Nanobody mutations at a helical site on a bacterial acylphosphatase

How can a binder grip a helical surface where hydrophobic side chains lie among charged ones? Covering nonpolar atoms is generally favorable, but covering a charged group strips it of water, a cost that suitable partners must repay. That is the problem posed by this site on an acylphosphatase from a Bacteroidota bacterium.

Target sequence: MSNNIEKKHVKIIVSGKVQGVGFRYQTYQEAIKLGIFGYVKNQLDRTVLIEVEGDAYKVDIFIEWCKHGTSFSRVDNIKIVDLPIENLDKFVIR

Starting nanobody sequence: EVQLLESGGGLVQPGGSLRLSCAASGRTSSIRIMGWFRQAPGKGREFVATILWSIGSTYYGDSVKGRFTISRDNSKNTAYLQMNSLRAEDTAVYYCAAIVKLSPDFYGPDEYDYWGQGTQVTVSS

Structure prediction before any mutation:
């Protein structure tokens, strides 16, 4: 069974205790595990910016992962903006 | 531990509707995904629907798209399955299941950590 030919591309701005705690590396690992593409970077305002594109259900799992955070981070809020499909082909830490 | 209790099954005529409930208890804060599977006699468990607990995204098996709707009430730790336009082939035991460790493989039963006892749905004239 599959409903995954649909693609999703989003920008995610993550607020909380998310810099200096390994969050970007964990984000990279999660994206590689799911097979989704884009980047993660620290912002000057202490948020983390994530862009991801891939199969819609995998991107949704990634967003669910972001909302729950990791052992060493605390995610207080996320903001999500839909983006046009660009057919990205790698995930990098910036 | 998480315990799941289904309710709402029964006998219904073709074209009718039923609403199933799955009440979660125990360590419900660990729930990440809730889903429904069904099993007809002599068959394997078939994926019906799933809902991501925080963001509310929903996914459906091909055989039920457009007829069934999964939803949740986080305050009651309860998932629902609204089944409309029921057909004879929907006759099955319906199982609620939960994932506590996120996985994109939520279409398959092997990734679900906790299961309810099942509730019978019979669609017959």
């Amino acid at each position: 069974m599959s409903n995954n030919i649909e693609k999703k591309h989003v920008k995610i701005i993550v607020s909380g205790k998310v810099q200096g705690v390994g969050f970007r590396y964990q984000t990279y690992q999660e994206a590689i595990k799911l097979g989704i593409f884009g980047y993660v970077k620290n912002q000057l305002d202490r948020t983390v910016l994530i862009e991801v594109e891939g199969d819609a259900y995998k991107v949704d799992i990634f967003i669910e992962w972001c909302k729950h955070g990791t052992s060493f981070s605390r995610v207080d809020n996320i903001k999500i903006v839909d983006l046009p499909i660009e057919n990205l082909d790698k995930f990098v830490i910036r | 531990e998480v315990q799941l209790l289904e309710s709402g099954g029964g006998l219904v005529q073709p074209g009718g509707s039923l609403r199933l409930s799955c009440a979660a208890s125990g360590r419900t804060s660990s729930i990440r995904i809730m889903g429904w599977f069904r099993q007809a006699p002599g068959k394997g468990r078939e994926f019906v629907a799933t809902i991501l607990w925080s963001i509310g995204s929903t996914y459906y098996g091909d055989s039920v798209k457009g007829r069934f709707t999964i939803s949740r009430d986080n305050s009651k730790n309860t998932a629902y399955l609204q089944m409309n336009s029921l057909r004879a082939e929907d006759t099955a035991v319906y199982y609620c299941a939960a994932i506590v460790k996120l996985s994109p493989d939520f279409y398959g039963p092997d990734e679900y950590d906790y299961w309810g006892q099942g509730t019978q749905v019979t669609v017959s004239s």

Residues are numbered sequentially along each chain, not by an antibody scheme. All structures and changes in binding described here are computed, and none has been checked by experiment. Each design is made from, and compared with, the best one so far, called the parent sequence. Mutations are always in the nanobody, whose binding loops are CDR1, CDR2 and CDR3.

1. Leu52 in CDR2 rests against the target's Asp60 and Ile61. What happens on changing Leu52 to Lys?

Prediction: The mutation is strongly deleterious, and no reliable binding arrangement emerges. Lysine might seem a good partner for Asp60, but it probably brings a charge where Ile61 needs nonpolar cover.

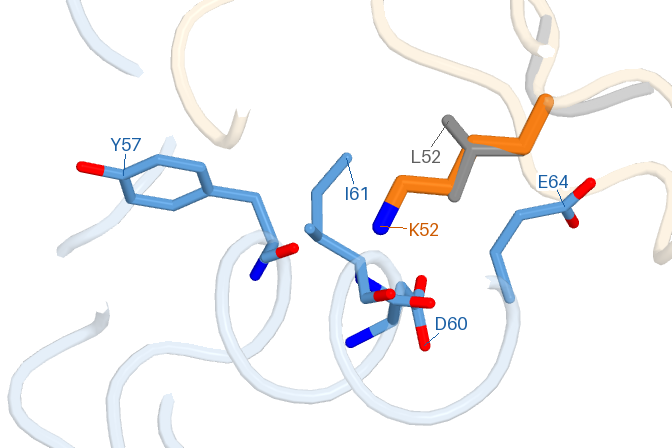
Leu52 to Lys, overlaid on the parent's pose near target Asp60 and Ile61, with the old side chain gray, the new one orange and target residues blue. Only one of the repeated predictions is pictured each time, with dashes for its possible hydrogen bonds; the discussion ignores those that don't recur across predictions.

2. Leu102 in CDR3 lies against the target's Glu64 and Trp65. How does Leu102 to Tyr fare?

Prediction: Binding is expected to be much weaker. Tyrosine loses both contacts and only grazes target Glu30, Lys33 and Ile61, suggesting that its rigid ring cannot settle where leucine fits.

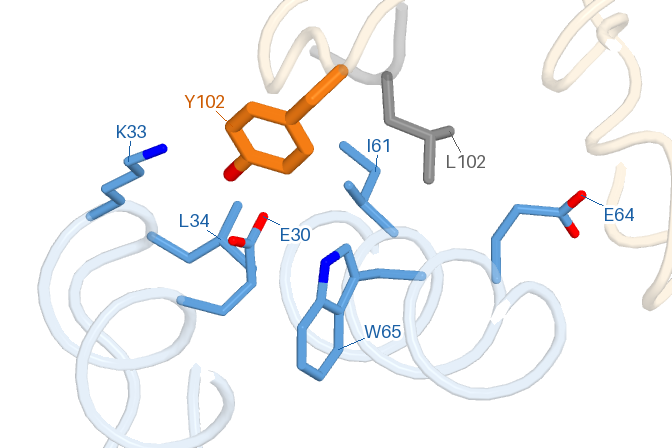
Leu102 to Tyr, with target Glu30, Lys33, Ile61, Glu64 and Trp65.

3. Phe106 in CDR3 meets the target's Tyr57 and Ile61. What is the effect of adding a hydroxyl, Phe106 to Tyr?

Prediction: The design is far inferior by the score. The ring keeps target Tyr57 but loses Ile61, and the nanobody's Pro104 comes away from Tyr57. A polar tip seems to fit this hydrophobic patch poorly, unsettling the loop.

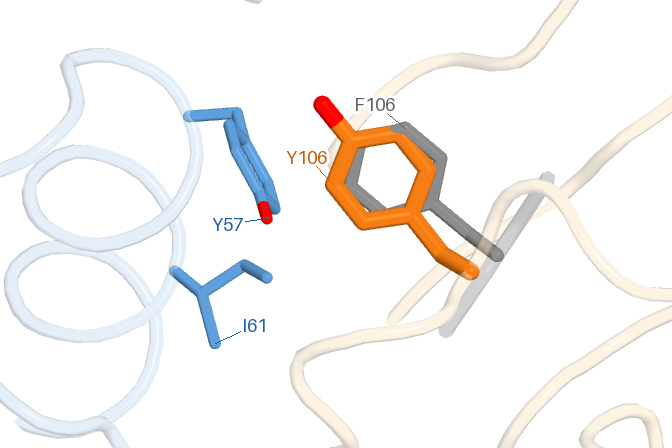
Phe106 to Tyr, with target Tyr57 and Ile61.

4. Back at the CDR2 contact with target Asp60 and Ile61, what follows from Leu52 to Tyr?

Prediction: This is highly deleterious, and the complex cannot be modelled with confidence. With lysine also faring badly, the position appears to need a compact, nonpolar side chain.

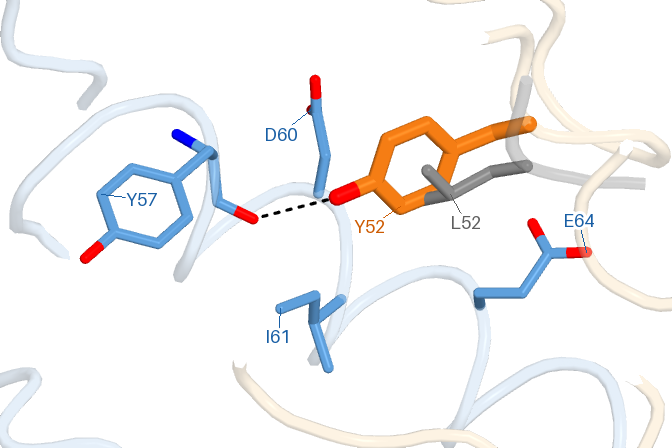
Leu52 to Tyr, with target Tyr57, Asp60, Ile61 and Glu64.

5. In CDR2, Ser54 makes a backbone hydrogen bond to target Glu64, while Ser57 touches and hydrogen-bonds to target Asp60. What do Ser54 to Ala and Ser57 to Lys do together?

Prediction: Predicted binding is stronger, and this becomes the parent sequence. Ala54 keeps the backbone bond and adds contact with target Lys67 and His68, and the nanobody's Trp53 gains a backbone bond to Glu64. Lys57 stays against Asp60 without serine's hydrogen bond. A closer-seated loop and a positive charge near an acid could both help, but their shares cannot be separated.

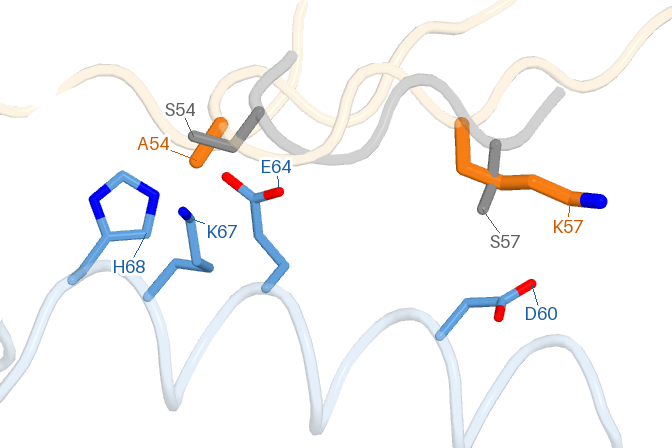
Ser54 to Ala and Ser57 to Lys, with target Asp60, Glu64, Lys67 and His68.

6. Trp53 now has its backbone bond to target Glu64, and Tyr59, also in CDR2, lies against target Tyr57 and Asp60, hydrogen-bonding to the latter. What comes of Trp53 to Phe with Tyr59 to Asn?

Prediction: The pair is severely deleterious, leaving no dependable model of the complex. Asparagine is probably too short to replace tyrosine's contacts, and the smaller ring at 53 may support the loop less well. Either could be responsible.

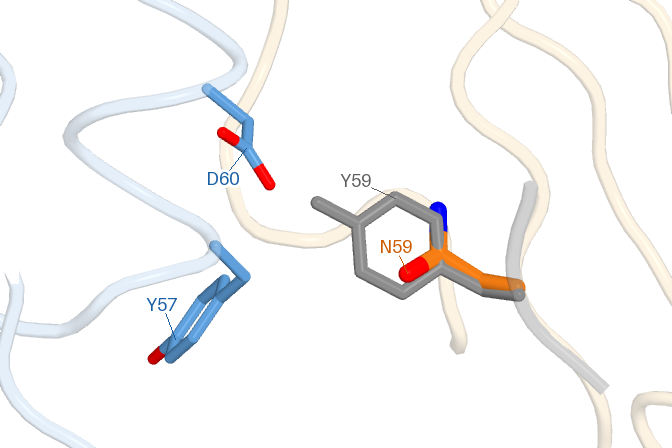
Tyr59 to Asn, with target Tyr57 and Asp60.

7. Phe106 still covers the target's Tyr57 and Ile61. How does the interface respond to Phe106 to Asp?

Prediction: The design is far inferior by the score, with its placement on the target uncertain. Aspartate removes the ring and offers a charge to a largely nonpolar patch, which probably cannot compensate it for lost water.

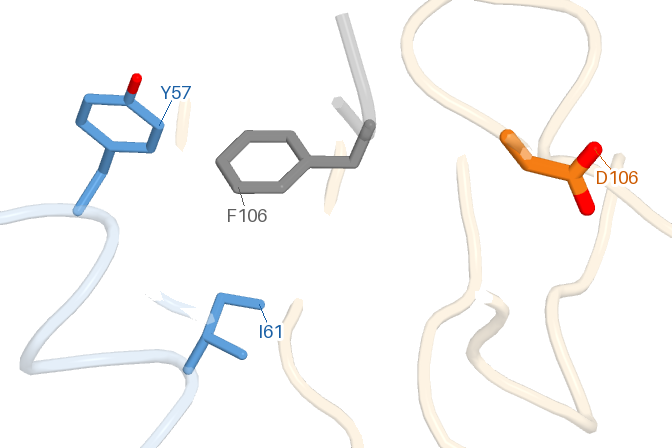
Phe106 to Asp, overlaid on the parent's pose near target Tyr57 and Ile61.

8. Ile55 in CDR2 contacts target Ile63 and Lys67 and makes a backbone hydrogen bond to Glu64. Pro104 in CDR3 sits against target Leu34 and Tyr57. What is the result of Ile55 to Leu with Pro104 to Leu?

Prediction: Modelled binding is weaker. Yet the old contacts survive, Leu55 adds target Asp60, and Leu104 adds target Lys58 and Ile61. The contacts therefore do not explain the result. Losing proline's backbone restraint is one possibility, though neither mutation is isolated.

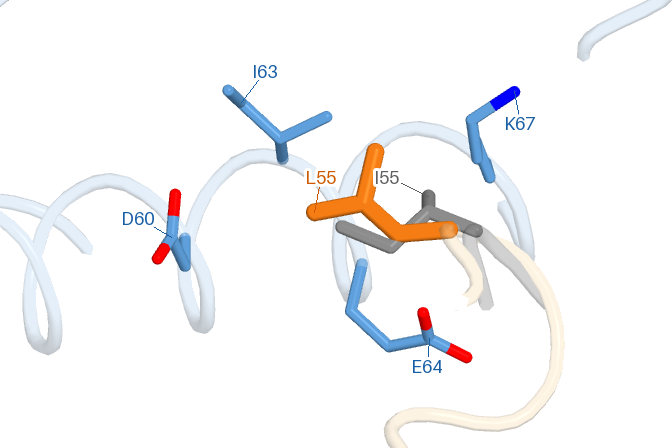
Ile55 to Leu, with target Asp60, Ile63, Glu64 and Lys67.

9. In CDR1, Arg32 touches and hydrogen-bonds to target His68, and Ile33 brushes target Ile61. In CDR2, Leu52 meets target Asp60, Ile61 and Glu64, and Lys57 meets Asp60. What happens with Arg32 to His, Ile33 to Val, Leu52 to His and Lys57 to Arg?

Prediction: The combination is strongly deleterious and yields no trustworthy pose. A polar ring at 52 is a plausible cause, given the earlier designs there, but the other mutations may contribute.

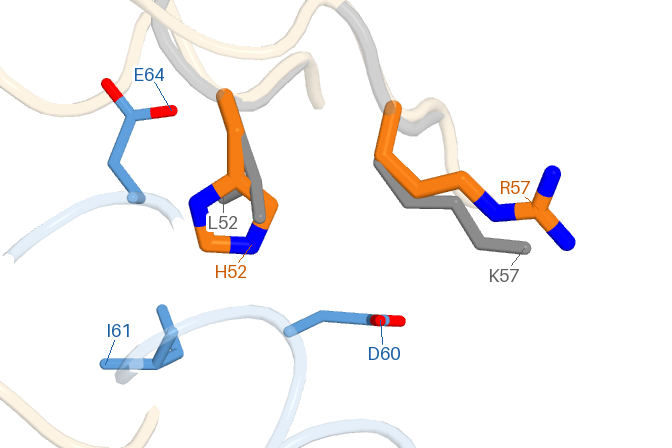
Leu52 to His and Lys57 to Arg, overlaid on the parent's pose near target Asp60, Ile61 and Glu64.

10. Ile31 in CDR1 makes only glancing contact with target His68. What does Ile31 to Trp change?

Prediction: The design is inferior by the score. Tryptophan also just skims His68, so its bulk adds no real interface. The contacts give no clear reason for the decline.

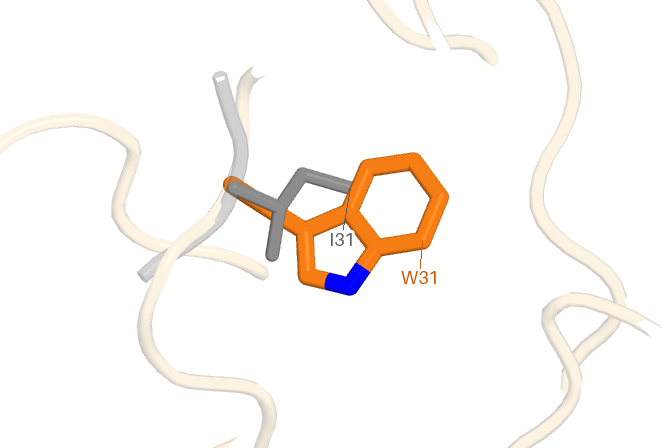
Ile31 to Trp, with no target residue near enough to draw.

11. Pro104 lies against the target's Leu34 and Tyr57. How does Pro104 to Thr compare?

Prediction: Binding is computed to be weaker. Threonine keeps Tyr57 but loses Leu34, and the nanobody's Lys57 now sits near the like charge of target Lys8. Since leucine at 104 kept its contacts in a design that also declined, proline may matter for loop shape as well as nonpolar contact.

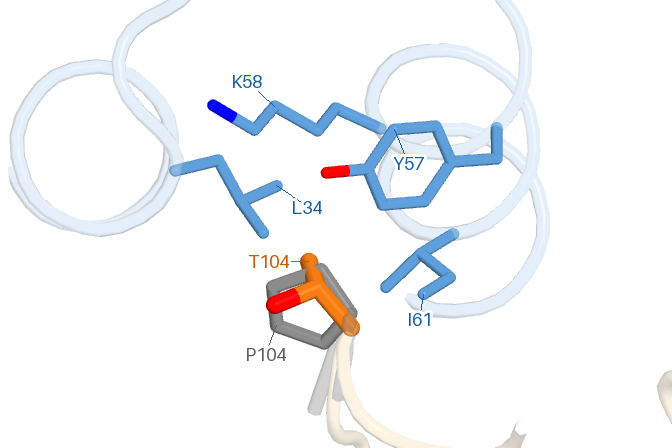
Pro104 to Thr, with target Leu34, Tyr57, Lys58 and Ile61.

12. Gly108 in CDR3 has no lasting contact with the target. What is expected of Gly108 to Lys?

Prediction: The mutation is beneficial and joins the parent sequence. Lysine makes no lasting contact either, so the interface does not account for the gain. Replacing a flexible glycine might steady the loop, but that is conjecture.

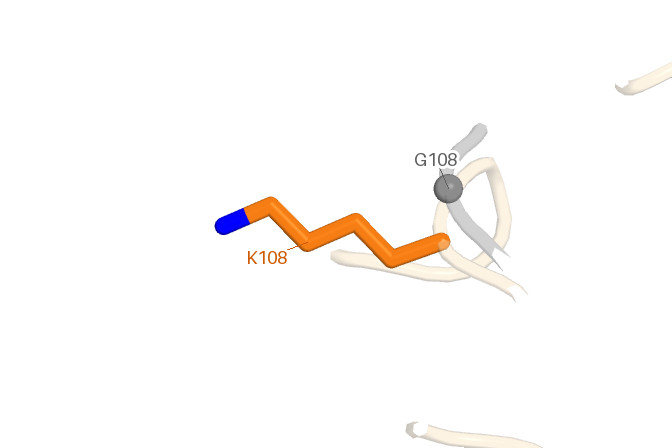
Gly108 to Lys, with no target residue near enough to draw.

13. Arg32 hydrogen-bonds to target His68, and Leu52 rests on target Asp60, Ile61 and Glu64. What follows from Arg32 to His with Leu52 to Ile?

Prediction: Together they are deleterious. His32 touches His68 and Glu64, with its hydrogen bond now going to Glu64. Ile52 keeps leucine's partners, but the nanobody's Trp53 loses its backbone bond to Glu64 and Tyr59 loses its packing against Asp60. Either mutation may have nudged CDR2. Isoleucine does retain a defined pose, unlike the earlier replacements at 52.

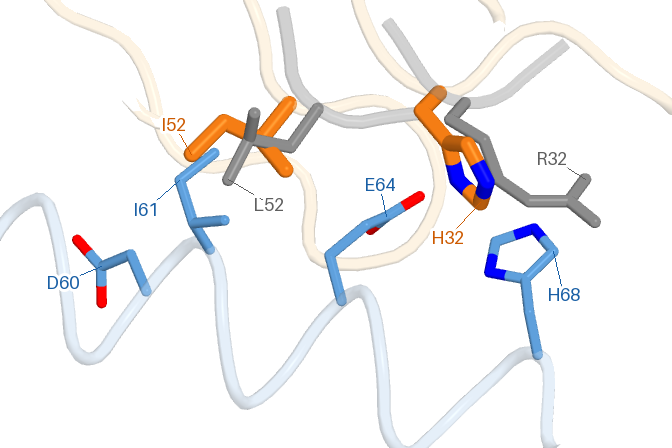
Leu52 to Ile and Arg32 to His, with target Asp60, Ile61, Glu64 and His68.

14. Arg32 both touches and hydrogen-bonds to target His68. What does Arg32 to Tyr do alone?

Prediction: Predicted binding is weaker. Tyrosine lies against target Trp65 and His68 but forms no hydrogen bond. In CDR3, Leu102 trades target Glu64 for Glu30 and Leu34, and Pro104 leaves target Tyr57. Arginine's bond to His68, absent with histidine too, may help hold the loops in register.

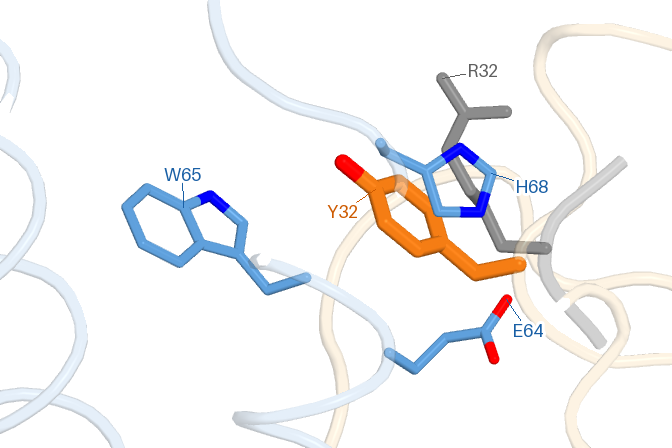
Arg32 to Tyr, with target Glu64, Trp65 and His68.

15. Trp53 bonds through its backbone to target Glu64, and Phe106 covers target Tyr57 and Ile61. How do Trp53 to Lys and Phe106 to Met fare?

Prediction: The design is much inferior by the score. Methionine keeps both partners, but Lys53 loses the bond and hardly reaches Glu64. Nanobody Leu52, Ile55 and Lys57 separate from target Ile61, Ile63 and Asp60, respectively. Meanwhile, Leu102 gains a backbone bond to target Lys33, and Tyr107 meets target Tyr57. The pattern suggests that CDR2 loosens without tryptophan, although methionine may share the blame.

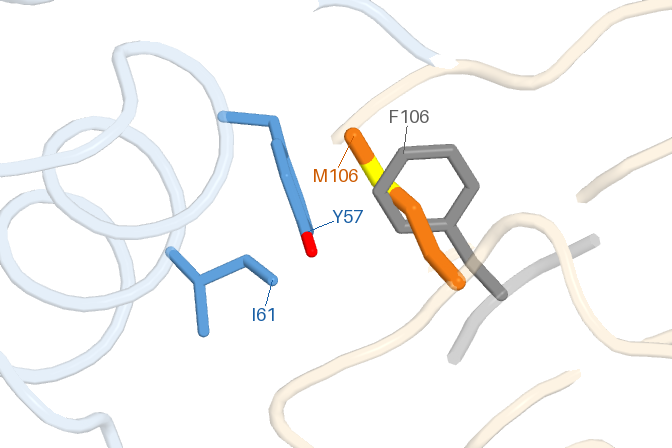
Phe106 to Met, with target Tyr57 and Ile61.

16. At the same CDR3 contact with target Tyr57 and Ile61, what is the effect of Phe106 to Arg?

Prediction: Binding is expected to be far weaker. Arginine keeps Tyr57 but loses Ile61, and a new backbone bond from the nanobody's Ser103 to Tyr57 does not make up for it. Charges of both signs now fare poorly here, pointing to a need for nonpolar surface.

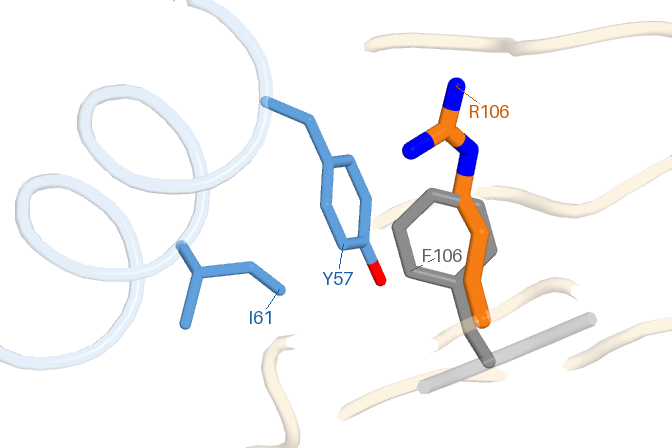
Phe106 to Arg, with target Tyr57 and Ile61.

17. Pro104 touches target Leu34 and Tyr57, while Phe106 touches Tyr57 and Ile61. What results from Pro104 to Val with Phe106 to Tyr?

Prediction: The pair is strongly deleterious. Val104 trades Leu34 for Ile61, and Tyr106 only grazes its partners. Nanobody Leu102 moves from target Ile61 and Glu64 to Leu34, and Tyr59 loses packing against target Asp60, though Ile31 gains a backbone bond to target His68. Tyrosine at 106 was very costly alone in design 3, and valine evidently does not rescue it.

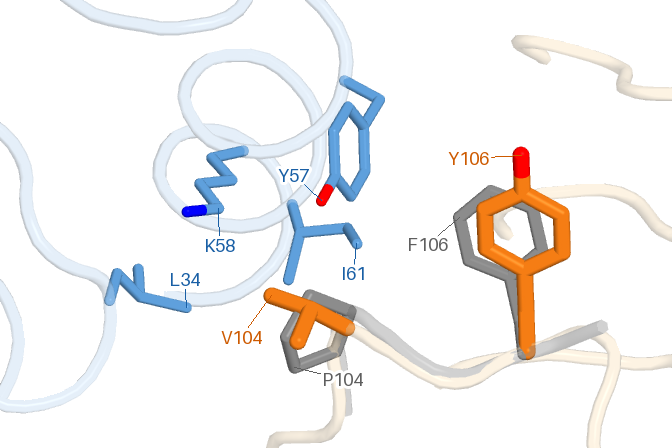
Pro104 to Val and Phe106 to Tyr, with target Leu34, Tyr57, Lys58 and Ile61.

18. Ser30 in CDR1 and Tyr107 in CDR3 have no persistent target contact in the parent sequence. In CDR3, Lys101 brushes target Lys33 and Ser103 brushes target Ile61. What happens with Ser30 to Thr, Lys101 to Val, Ser103 to Thr and Tyr107 to Thr?

Prediction: The design is superior by the score and becomes the parent sequence. Thr103 still brushes Ile61, and the other new residues make no persistent contact. Removing a positive charge near Lys33 may ease repulsion, and beta-branched side chains may stiffen the loops, but no single mutation can be credited.

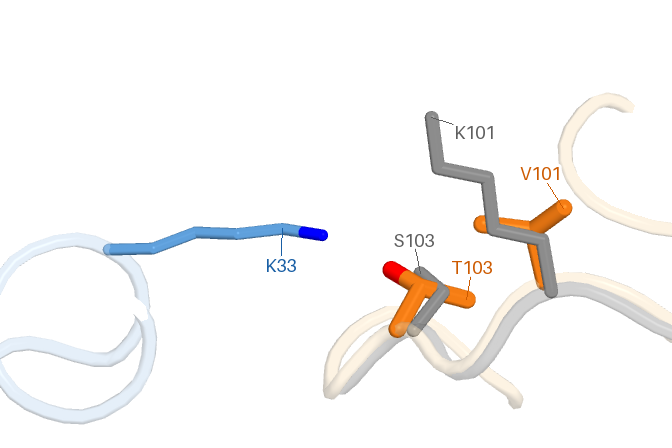
Ser103 to Thr and Lys101 to Val, with target Lys33.

19. Ile33 lightly touches target Ile61, Leu52 meets target Asp60, Ile61 and Glu64, Lys57 meets Asp60, and Leu102 meets Ile61, Glu64 and Trp65. What comes of Ile33 to Lys, Leu52 to Phe, Lys57 to Leu and Leu102 to Ser?

Prediction: These mutations are severely deleterious, and no convincing complex is modelled. They replace both leucines around Ile61, put a charge near it and remove one beside Asp60. Any of these changes could disrupt the fit.

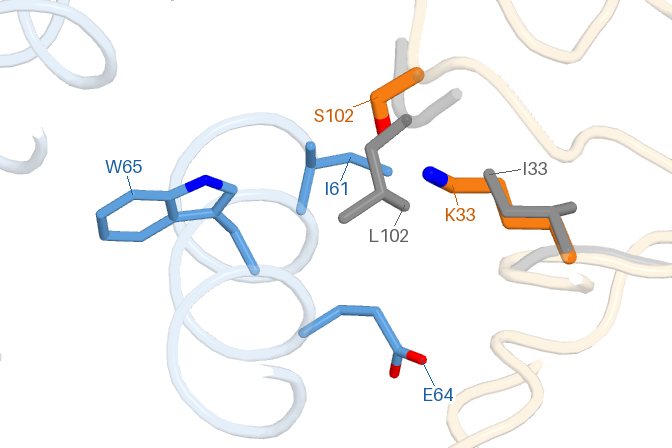
Leu102 to Ser and Ile33 to Lys, overlaid on the parent's pose near target Ile61, Glu64 and Trp65.

Design 18 is the best overall, with a confidently modelled interface and much stronger predicted binding than the starting nanobody. It carries Ser54 to Ala, Ser57 to Lys, Gly108 to Lys, Ser30 to Thr, Lys101 to Val, Ser103 to Thr and Tyr107 to Thr.

Final sequence: EVQLLESGGGLVQPGGSLRLSCAASGRTSTIRIMGWFRQAPGKGREFVATILWAIGKTYYGDSVKGRFTISRDNSKNTAYLQMNSLRAEDTAVYYCAAIVVLTPDFTKPDEYDYWGQGTQVTVSS

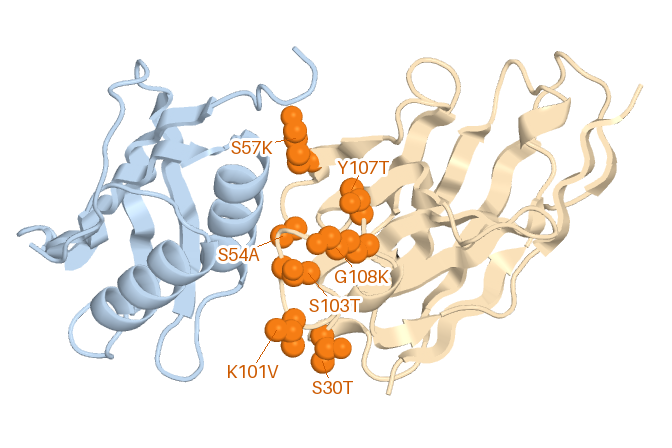
The final complex, with the target pale blue, the nanobody pale orange and side chains that differ from the start as orange spheres.

What does this target want from a binder? The predictions favor closely fitted nonpolar side chains around the target's Ile61: leucine at nanobody position 52, leucine at 102 reaching target Trp65, and phenylalanine at 106 reaching target Tyr57. Proline is preferred at 104, against target Leu34 and Tyr57.

For the polar parts of the site, they favor backbone hydrogen bonds from nanobody Trp53, Ala54 and Ile55 to target Glu64, with Ala54 and Ile55 also covering the neighboring helix surface. Nanobody Lys57 and the hydrogen-bonding Tyr59 suit target Asp60, and Arg32 suits target His68. Support for the side chains at 53, 54, 55, 57 and 59 comes only from combined mutations.

The predictions disfavor charged or polar groups at 52 and 106, aromatic bulk at 31, 32, 52 and 102, and replacing proline at 104. Gains come from keeping the hydrophobic core while adjusting CDR2 positions 54 and 57 and loop residues that touch the target little or not at all.